# Antibody Fv mutations against a Gemella DUF302 domain-containing protein

Target, a DUF302 domain-containing protein from Gemella: MEKYLINDEFVNVKSRIEEYLEKNNIHQFLNINQGEYAKNVDLELEDIQYVIFGNPKVGTLLMQDDLYLSFNLPLKLLLIKREDKTEVLYEKPTSWLKEDHSDRIKEILPKMDNLYLDIIKHLEA

Starting Fv, with heavy (HC) and light (LC) chains each numbered sequentially: VH: QVQLVESGGGLVQPGGSLRLSCAASGFTISDDALSWVRQAPGKGLEWVSAITHYSDIIYYADSVKGRFTISRDNSKNTLYLQMNSLRAEDTAVYYCARVLMNYIELWGMDVWGQGTLVTVSS VL: QSALTQPASVSGSPGQSITISCTGTSSDVDELDDVSWYQQHPGKAPKLMIYGDDERPSGVSNRFSGSKSGNTASLTISGLQAGDEADYYCSSHNFLKDTTVFGTGTKVEIK

Predicted complex (target, then binder):
Amino acid sequence: MEKYLINDEFVNVKSRIEEYLEKNNIHQFLNINQGEYAKNVDLELEDIQYVIFGNPKVGTLLMQDDLYLSFNLPLKLLLIKREDKTEVLYEKPTSWLKEDHSDRIKEILPKMDNLYLDIIKHLEA
Amino acid sequence: QVQLVESGGGLVQPGGSLRLSCAASGFTISDDALSWVRQAPGKGLEWVSAITHYSDIIYYADSVKGRFTISRDNSKNTLYLQMNSLRAEDTAVYYCARVLMNYIELWGMDVWGQGTLVTVSS
Amino acid sequence: QSALTQPASVSGSPGQSITISCTGTSSDVDELDDVSWYQQHPGKAPKLMIYGDDERPSGVSNRFSGSKSGNTASLTISGLQAGDEADYYCSSHNFLKDTTVFGTGTKVEIK
Repeated sequence: MEKYLINDEFVNVKSRIEEYLEKNNIHQFLNINQGEYAKNVDLELEDIQYVIFGNPKVGTLLMQDDLYLSFNLPLKLLLIKREDKTEVLYEKPTSWLKEDHSDRIKEILPKMDNLYLDIIKHLEA
Repeated sequence: QVQLVESGGGLVQPGGSLRLSCAASGFTISDDALSWVRQAPGKGLEWVSAITHYSDIIYYADSVKGRFTISRDNSKNTLYLQMNSLRAEDTAVYYCARVLMNYIELWGMDVWGQGTLVTVSS
Repeated sequence: QSALTQPASVSGSPGQSITISCTGTSSDVDELDDVSWYQQHPGKAPKLMIYGDDERPSGVSNRFSGSKSGNTASLTISGLQAGDEADYYCSSHNFLKDTTVFGTGTKVEIK
């Protein structure tokens, strides 16, 4: 699990991720706000947001070669509010690699690692 | 307002070296993927190299691998192409272009410079 | 081997429609991926006309349309005008082979 502390407010980090996804033509499937769900049942929780994203074409190519990658896909970022800062977490896609994976999987997963790294560097800029 | 301007072309002998520059204005070079494309006189377009947003992913055409190096200097908002071991077949107009990204793929080149001529001749 | 195949030239009369084909080779570019099309007038830099198989950049006329079926992409120009006389190139990026290739180019002529 990769973890980064971004020196920017939760709302701003969320907005900057959404701008990055739009600029790069990356589909955003869902947003899940755990803090909002906690408020709906009158409980306190810091803002915790899943941003779930990807590309259906690329995801389908991966799952065609290994159906069990459907457990790991689509890609996601977890945002946690930390006072005036934001934690951003993700699982490195190359951690899903197996030795018997197709050449297609072995080519794509490292590029997904780099996509996450690009997002983090965008947020730190 | 978005503009790319190439420079550094000229006449060079076979085996020589040359460095091309591509100055960007109207956008921040570190935010976009960039590419070099060349066109020999009277011929079609040939892709040369690309670099993605933060310099972590670099691609080269087979014809230039090991001889050409793409790089950028974010402080100068400038893309470079270092060309070594030049051959006559490298004679071309060299364009730099901004690349539209689609997820992890290079999608197309939406902004082009006007090109700089490289002539490799004895 | 590393170029997409296009016809050398296509001609039409003003107001007509023409279609330019772009075909990958089965050995090197078995599946065309996100195809882009470029227009180039003599002495000028290329201009992006279509990306993502069928998307038009802002400022490009809707007379230009793209499509893809199997290993063949097509650029259609409707309502031909004198300003459409130029060279046209397709391009595809193969992310599995980390390569971008251009087509051989097609000269469009207006009678």

Every structure and effect described here is a computed prediction, with nothing measured in the lab.

## Mutant 1

This mutant has tryptophan in place of HC Glu105, which forms a salt bridge with target Lys57, and asparagine in place of LC Leu96, which rests against target Arg104, Glu107 and Ile108. The pair is predicted to be tolerated, and the starting design remains the template, the best design so far. HC Trp105 lies against target Val58, LC Asn96 only grazes target Glu107, and HC Tyr54 and Ser55 gain hydrogen bonds to target His122 and Asp118, respectively. Gains and losses may cancel.

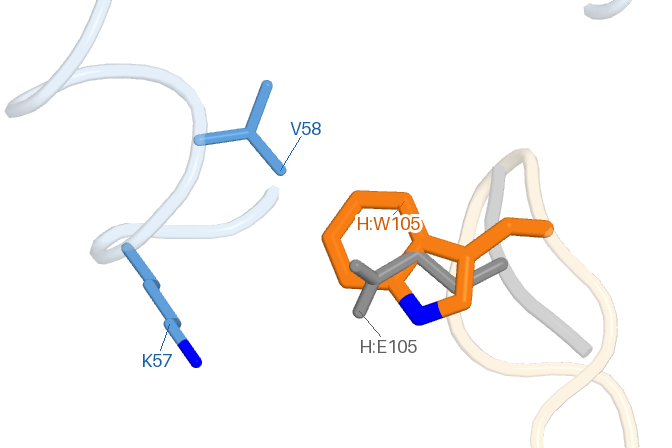
Tryptophan (orange) in place of HC Glu105 (gray), with target Lys57 and Val58 (blue). These views use one predicted model apiece and draw its polar contacts as dashes; only those that persist from model to model count as bonds in the text.

## Mutant 2

Phenylalanine goes in place of HC Tyr103, and valine in place of LC Leu96. The tyrosine sits among target Ile26, Gly54, Asn55, Val58, Leu75, Met112 and Leu115, with a backbone hydrogen bond to Asn24; the leucine meets target Arg104, Glu107 and Ile108. Predicted to be advantageous, this mutant becomes the template. HC Phe103 keeps every partner except Gly54, while LC Val96 retains only Arg104. The largely nonpolar pocket may prefer a ring without a hydroxyl, though neither mutation is tested alone.

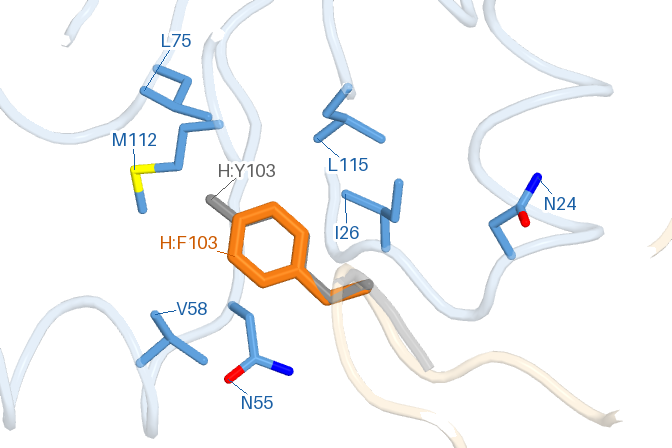
Phenylalanine in place of HC Tyr103, with target Asn24, Ile26, Val58, Leu75, Met112 and Leu115.

## Mutant 3

The mutations are aspartate in place of HC Tyr54, which leans on target Asp118, and valine in place of LC Phe95, which contacts target Ile108 and makes a backbone hydrogen bond to Lys111. They are predicted to be damaging and are dropped. HC Asp54 forms a salt bridge with target Lys121 but lies near the negative Asp118. LC Val95 keeps only the backbone bond, and HC His53 loses its hydrogen bond to target Asn24. Charge repulsion and lost packing could both contribute.

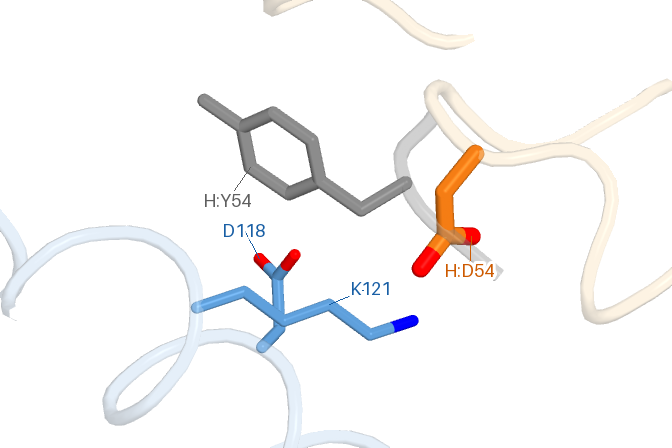
Aspartate in place of HC Tyr54, with target Asp118 and Lys121 and the old binder overlaid on the new pose.

## Mutant 4

Here phenylalanine stands in place of HC Tyr59, which only brushes target Lys111. The change is predicted to be tolerated, leaving the template as it is. HC Phe59 has no lasting target contact, so the hydroxyl probably matters little. Among shifts elsewhere, HC Ser55 reaches target Asp118 and HC Glu105 loses its salt bridge.

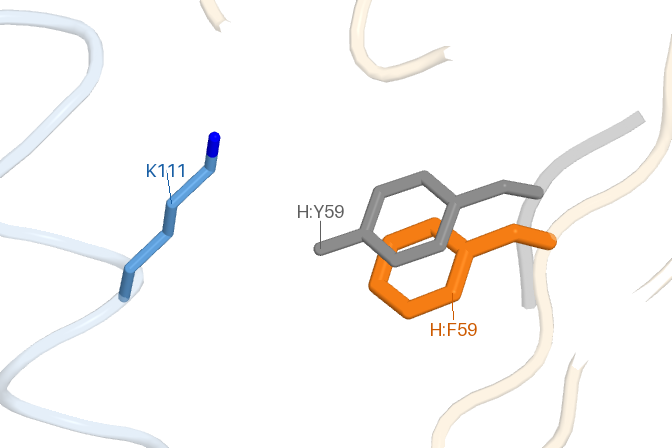
Phenylalanine in place of HC Tyr59, with target Lys111.

## Mutant 5

Serine in place of HC Tyr54 removes the ring beside target Asp118, and methionine in place of HC Phe103 removes the ring in the nonpolar pocket. The predicted effect is neutral, so the template stands. HC Ser54 hydrogen-bonds to target Asp118, while HC Met103 keeps the pocket contacts and adds target Gly54. The pocket seems to need hydrophobic bulk more than aromaticity.

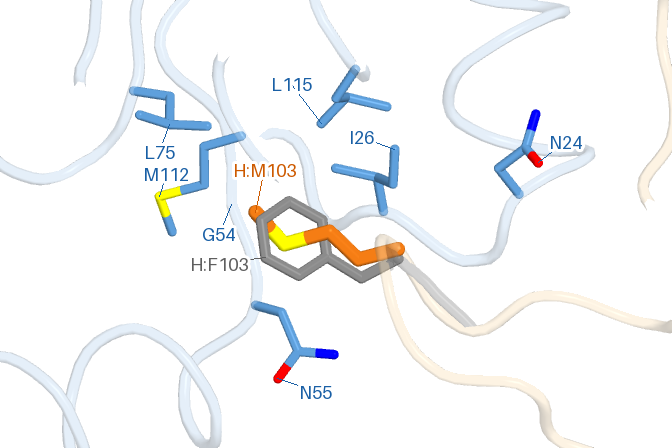
Methionine in place of HC Phe103, with target Ile26, Gly54, Leu75, Met112 and Leu115.

## Mutant 6

This mutant carries histidine in place of HC Ile104, which lies against target Lys111, and leucine in place of LC Phe95, which meets target Ile108 and Lys111. The combination is predicted to be severely damaging and is discarded. No reliable bound arrangement emerges, so contacts cannot explain the result. A polar ring may suit HC position 104 poorly, but the LC mutation could share the blame.

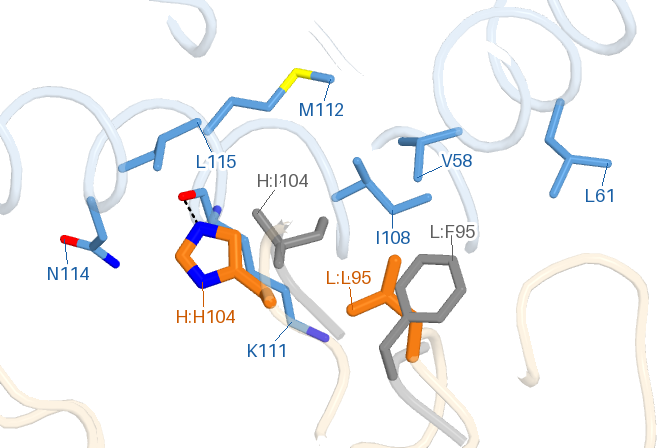
Leucine in place of LC Phe95 and histidine in place of HC Ile104, with target Val58, Ile108, Lys111 and Leu115.

## Mutant 7

Asparagine goes in place of HC Asp31, which skims target Lys23, and arginine in place of HC Ile104, the neighbor of target Lys111. Together they are predicted to be highly damaging, and neither is kept. The modelled complex is too uncertain to show contacts. A positive charge beside that lysine is a plausible cause, though it is not isolated here.

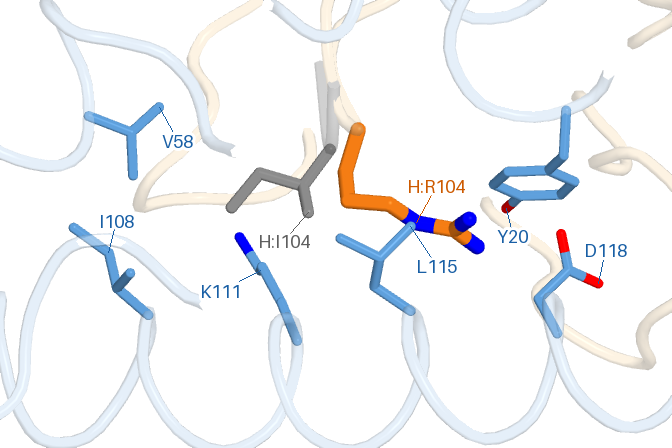
Arginine in place of HC Ile104, with target Val58, Ile108, Lys111 and Leu115.

## Mutant 8

Threonine in place of HC Tyr54, which touches target Asp118, is paired with tryptophan in place of LC Phe95, which contacts target Ile108 and Lys111. The pairing is predicted to be tolerated, and the template is unchanged. HC Thr54 still meets target Asp118, but LC Trp95 only grazes target Glu107 and Lys111, and HC Glu105 loses its salt bridge. New packing of HC Phe103 against target Gly54 and HC Ile104 against target Leu115 may compensate.

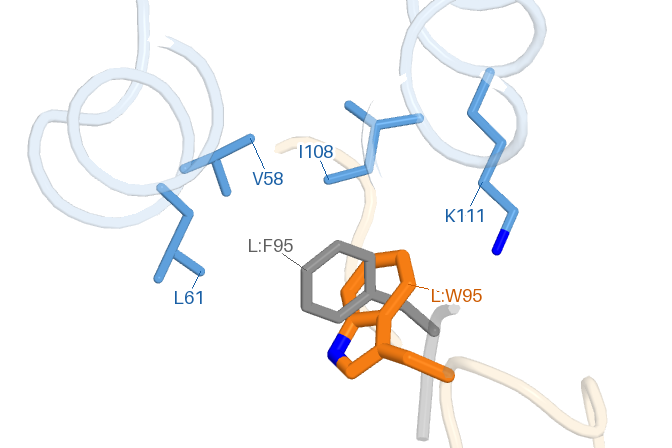
Tryptophan in place of LC Phe95, with target Val58, Leu61, Ile108 and Lys111.

## Mutant 9

The sole mutation is glutamate in place of HC Ile104, which rests on target Lys111. It is predicted to be strongly damaging and is set aside. The binder cannot be placed with confidence, even though the new charge is opposite to the lysine's. Taken with the histidine and arginine mutants, this suggests that the position needs nonpolar packing, perhaps against the lysine's hydrocarbon stem.

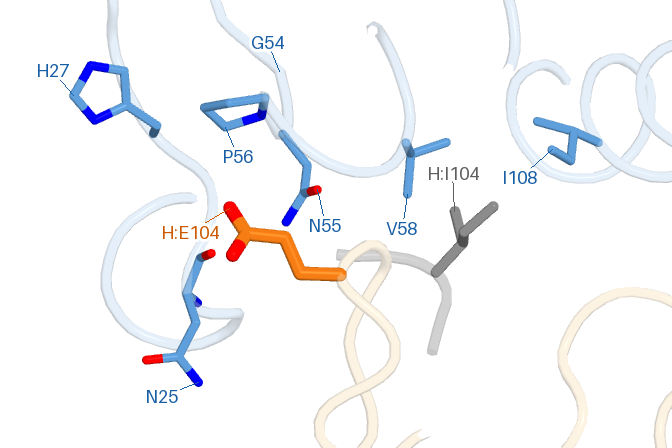
Glutamate in place of HC Ile104, overlaid on the earlier design's pose, with target Asn25, Asn55, Val58 and Ile108.

## Mutant 10

This mutant has glutamate in place of HC Ile57, which hardly reaches target Asn114, and leucine in place of HC Ile104, beside target Lys111. It is predicted to be strongly advantageous and becomes the template. HC Glu57 lies against target Lys111 and Asn114 and hydrogen-bonds to the latter, as HC Ser55 now does too. HC Leu104 contacts target Leu115 as well as Lys111. Better polar pairing and a closer hydrophobic fit may both help, but their shares cannot be separated.

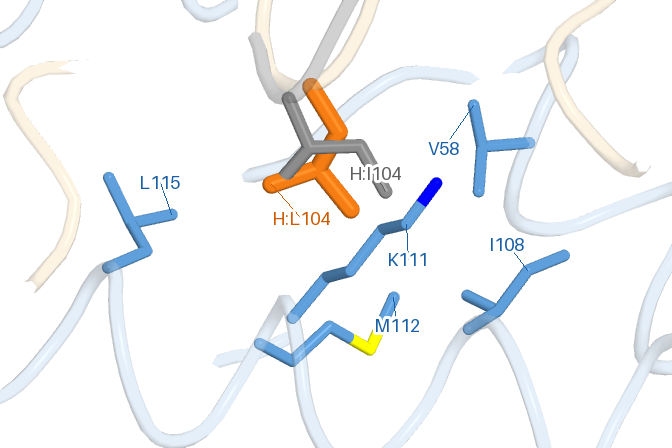
Leucine in place of HC Ile104, with target Val58, Ile108, Lys111, Met112 and Leu115.

## Mutant 11

Tyrosine is put in place of HC His53, which hydrogen-bonds to target Asn24. This single change is predicted to be severely damaging, so the template keeps histidine. HC Tyr53 touches target Asn24 without the hydrogen bond, and HC Ser55 loses its bond to target Asn114. The longer ring probably cannot reproduce histidine's bonding geometry.

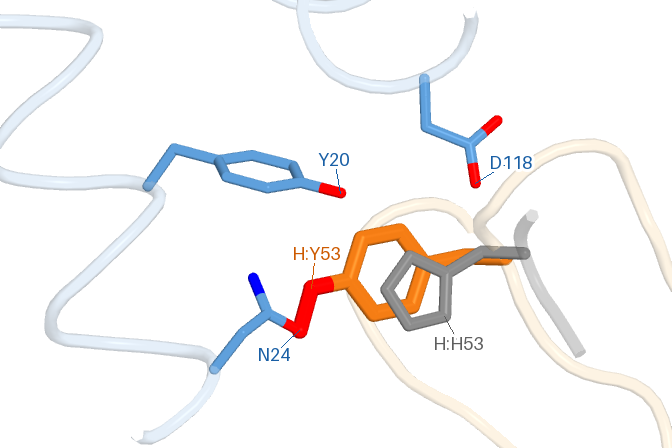
Tyrosine in place of HC His53, with target Tyr20, Asn24 and Asp118.

## Mutant 12

The mutations are isoleucine in place of HC Asn102, lightly in touch with target Asn24, Asn25 and Asn55, and glutamine in place of HC Trp107, which presses on target Asn25. Predicted to be damaging, they are not carried forward. HC Ile102 now meets target Asn25, but HC Gln107 holds no stable contact. The salt bridge to target Lys23 passes from HC Asp32 to Asp31, and HC Ser55 loses its bond to target Asn114. Losing tryptophan's broad surface may be part of the cost.

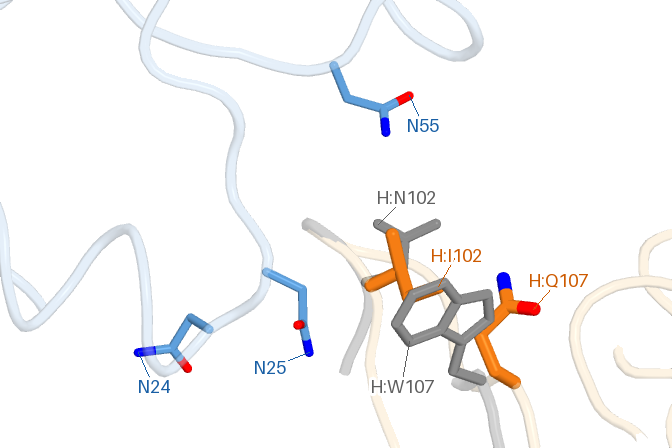
Isoleucine in place of HC Asn102 and glutamine in place of HC Trp107, with target Asn24, Asn25 and Asn55.

## Mutant 13

Isoleucine goes in place of LC Val96, which sits against target Arg104. The mutation is predicted to be tolerated, and valine stays in the template. LC Ile96 also reaches target Ile108, suggesting that extra packing here is worth little.

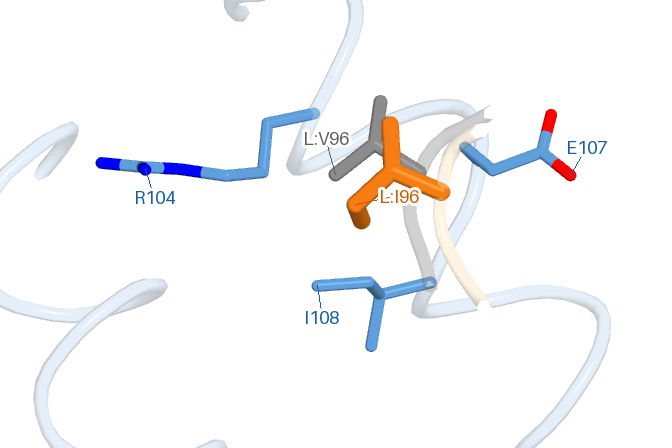
Isoleucine in place of LC Val96, with target Arg104, Glu107 and Ile108.

## Mutant 14

Glutamine in place of HC Ser30, which has a backbone hydrogen bond to target Lys121, accompanies alanine in place of HC Phe103, the pocket's occupant. The result is predicted to be highly damaging, and the template stands. There is no dependable pose to inspect. Since tyrosine, phenylalanine and methionine all fill the pocket, an empty cavity is the likely cause, although the glutamine may contribute.

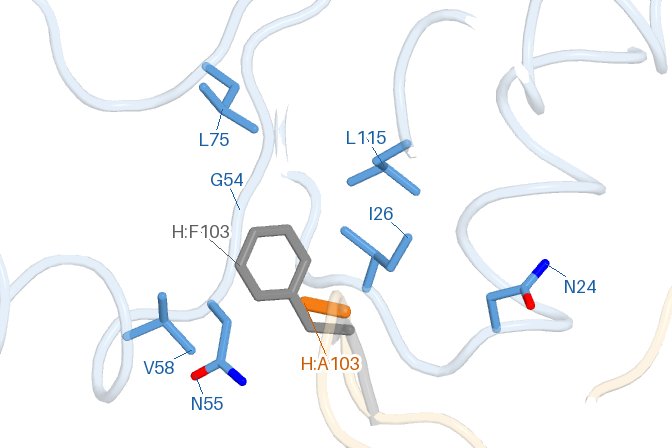
Alanine in place of HC Phe103, with target Asn24, Ile26, Val58, Leu75 and Leu115.

## Mutant 15

This mutant puts tyrosine in place of LC Leu32, which has no consistent target contact. The change is predicted to be advantageous and enters the template. LC Tyr32 rests on target Leu61 and makes a backbone hydrogen bond to Lys57, while LC Val96 gains contact with target Glu107. These additions apparently outweigh losing the LC Asp33 salt bridge to target Lys57 and the HC Ser55 bond to target Asn114.

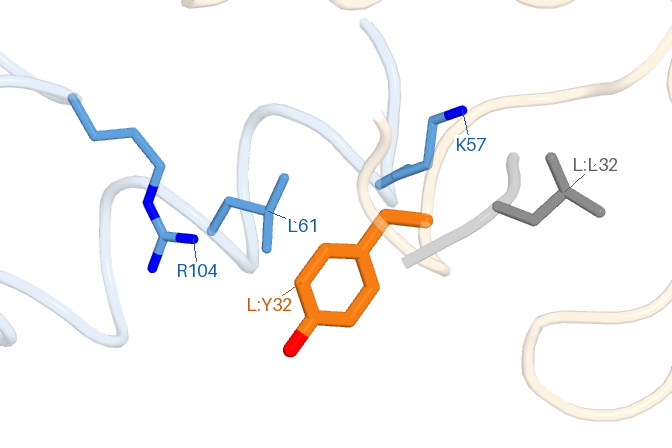
Tyrosine in place of LC Leu32, with target Lys57, Leu61 and Arg104 and the old binder overlaid on the new pose.

## Final design

Mutant 15 is the best overall: VH: QVQLVESGGGLVQPGGSLRLSCAASGFTISDDALSWVRQAPGKGLEWVSAITHYSDEIYYADSVKGRFTISRDNSKNTLYLQMNSLRAEDTAVYYCARVLMNFLELWGMDVWGQGTLVTVSS VL: QSALTQPASVSGSPGQSITISCTGTSSDVDEYDDVSWYQQHPGKAPKLMIYGDDERPSGVSNRFSGSKSGNTASLTISGLQAGDEADYYCSSHNFVKDTTVFGTGTKVEIK

It carries HC Glu57, Phe103 and Leu104 with LC Tyr32 and Val96. Together these mutations are predicted to be strongly advantageous over the start, and the interface is modelled with confidence.

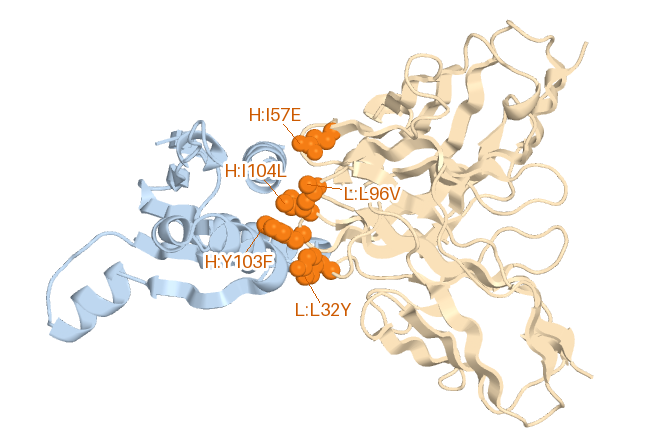
The final complex, with the target pale blue, the binder pale orange and side chains that differ from the start as orange spheres.

## What the target wants from a binder

The predictions favor a hydrophobic center in CDR-H3. HC position 103 needs a bulky side chain for the target pocket lined by Ile26, Val58, Leu75, Met112 and Leu115, and HC position 104 suits leucine or isoleucine against target Lys111.

Around it, the favored design has polar partners: HC His53 for target Asn24, HC Glu57 for target Asn114, and acidic residues facing target Lys23, Lys57 and Lys111. Aromatic packing by LC Tyr32 on target Leu61 appears helpful, and HC Trp107 and a ring at LC position 95 seem worth keeping, on evidence from paired mutations only. HC position 59 and LC position 96 allow some variation.

The predictions argue most directly against glutamate at HC position 104 and tyrosine at HC position 53. Less certainly, they disfavor histidine or arginine at HC position 104, a tiny residue at HC position 103, and a negative charge at HC position 54 beside target Asp118.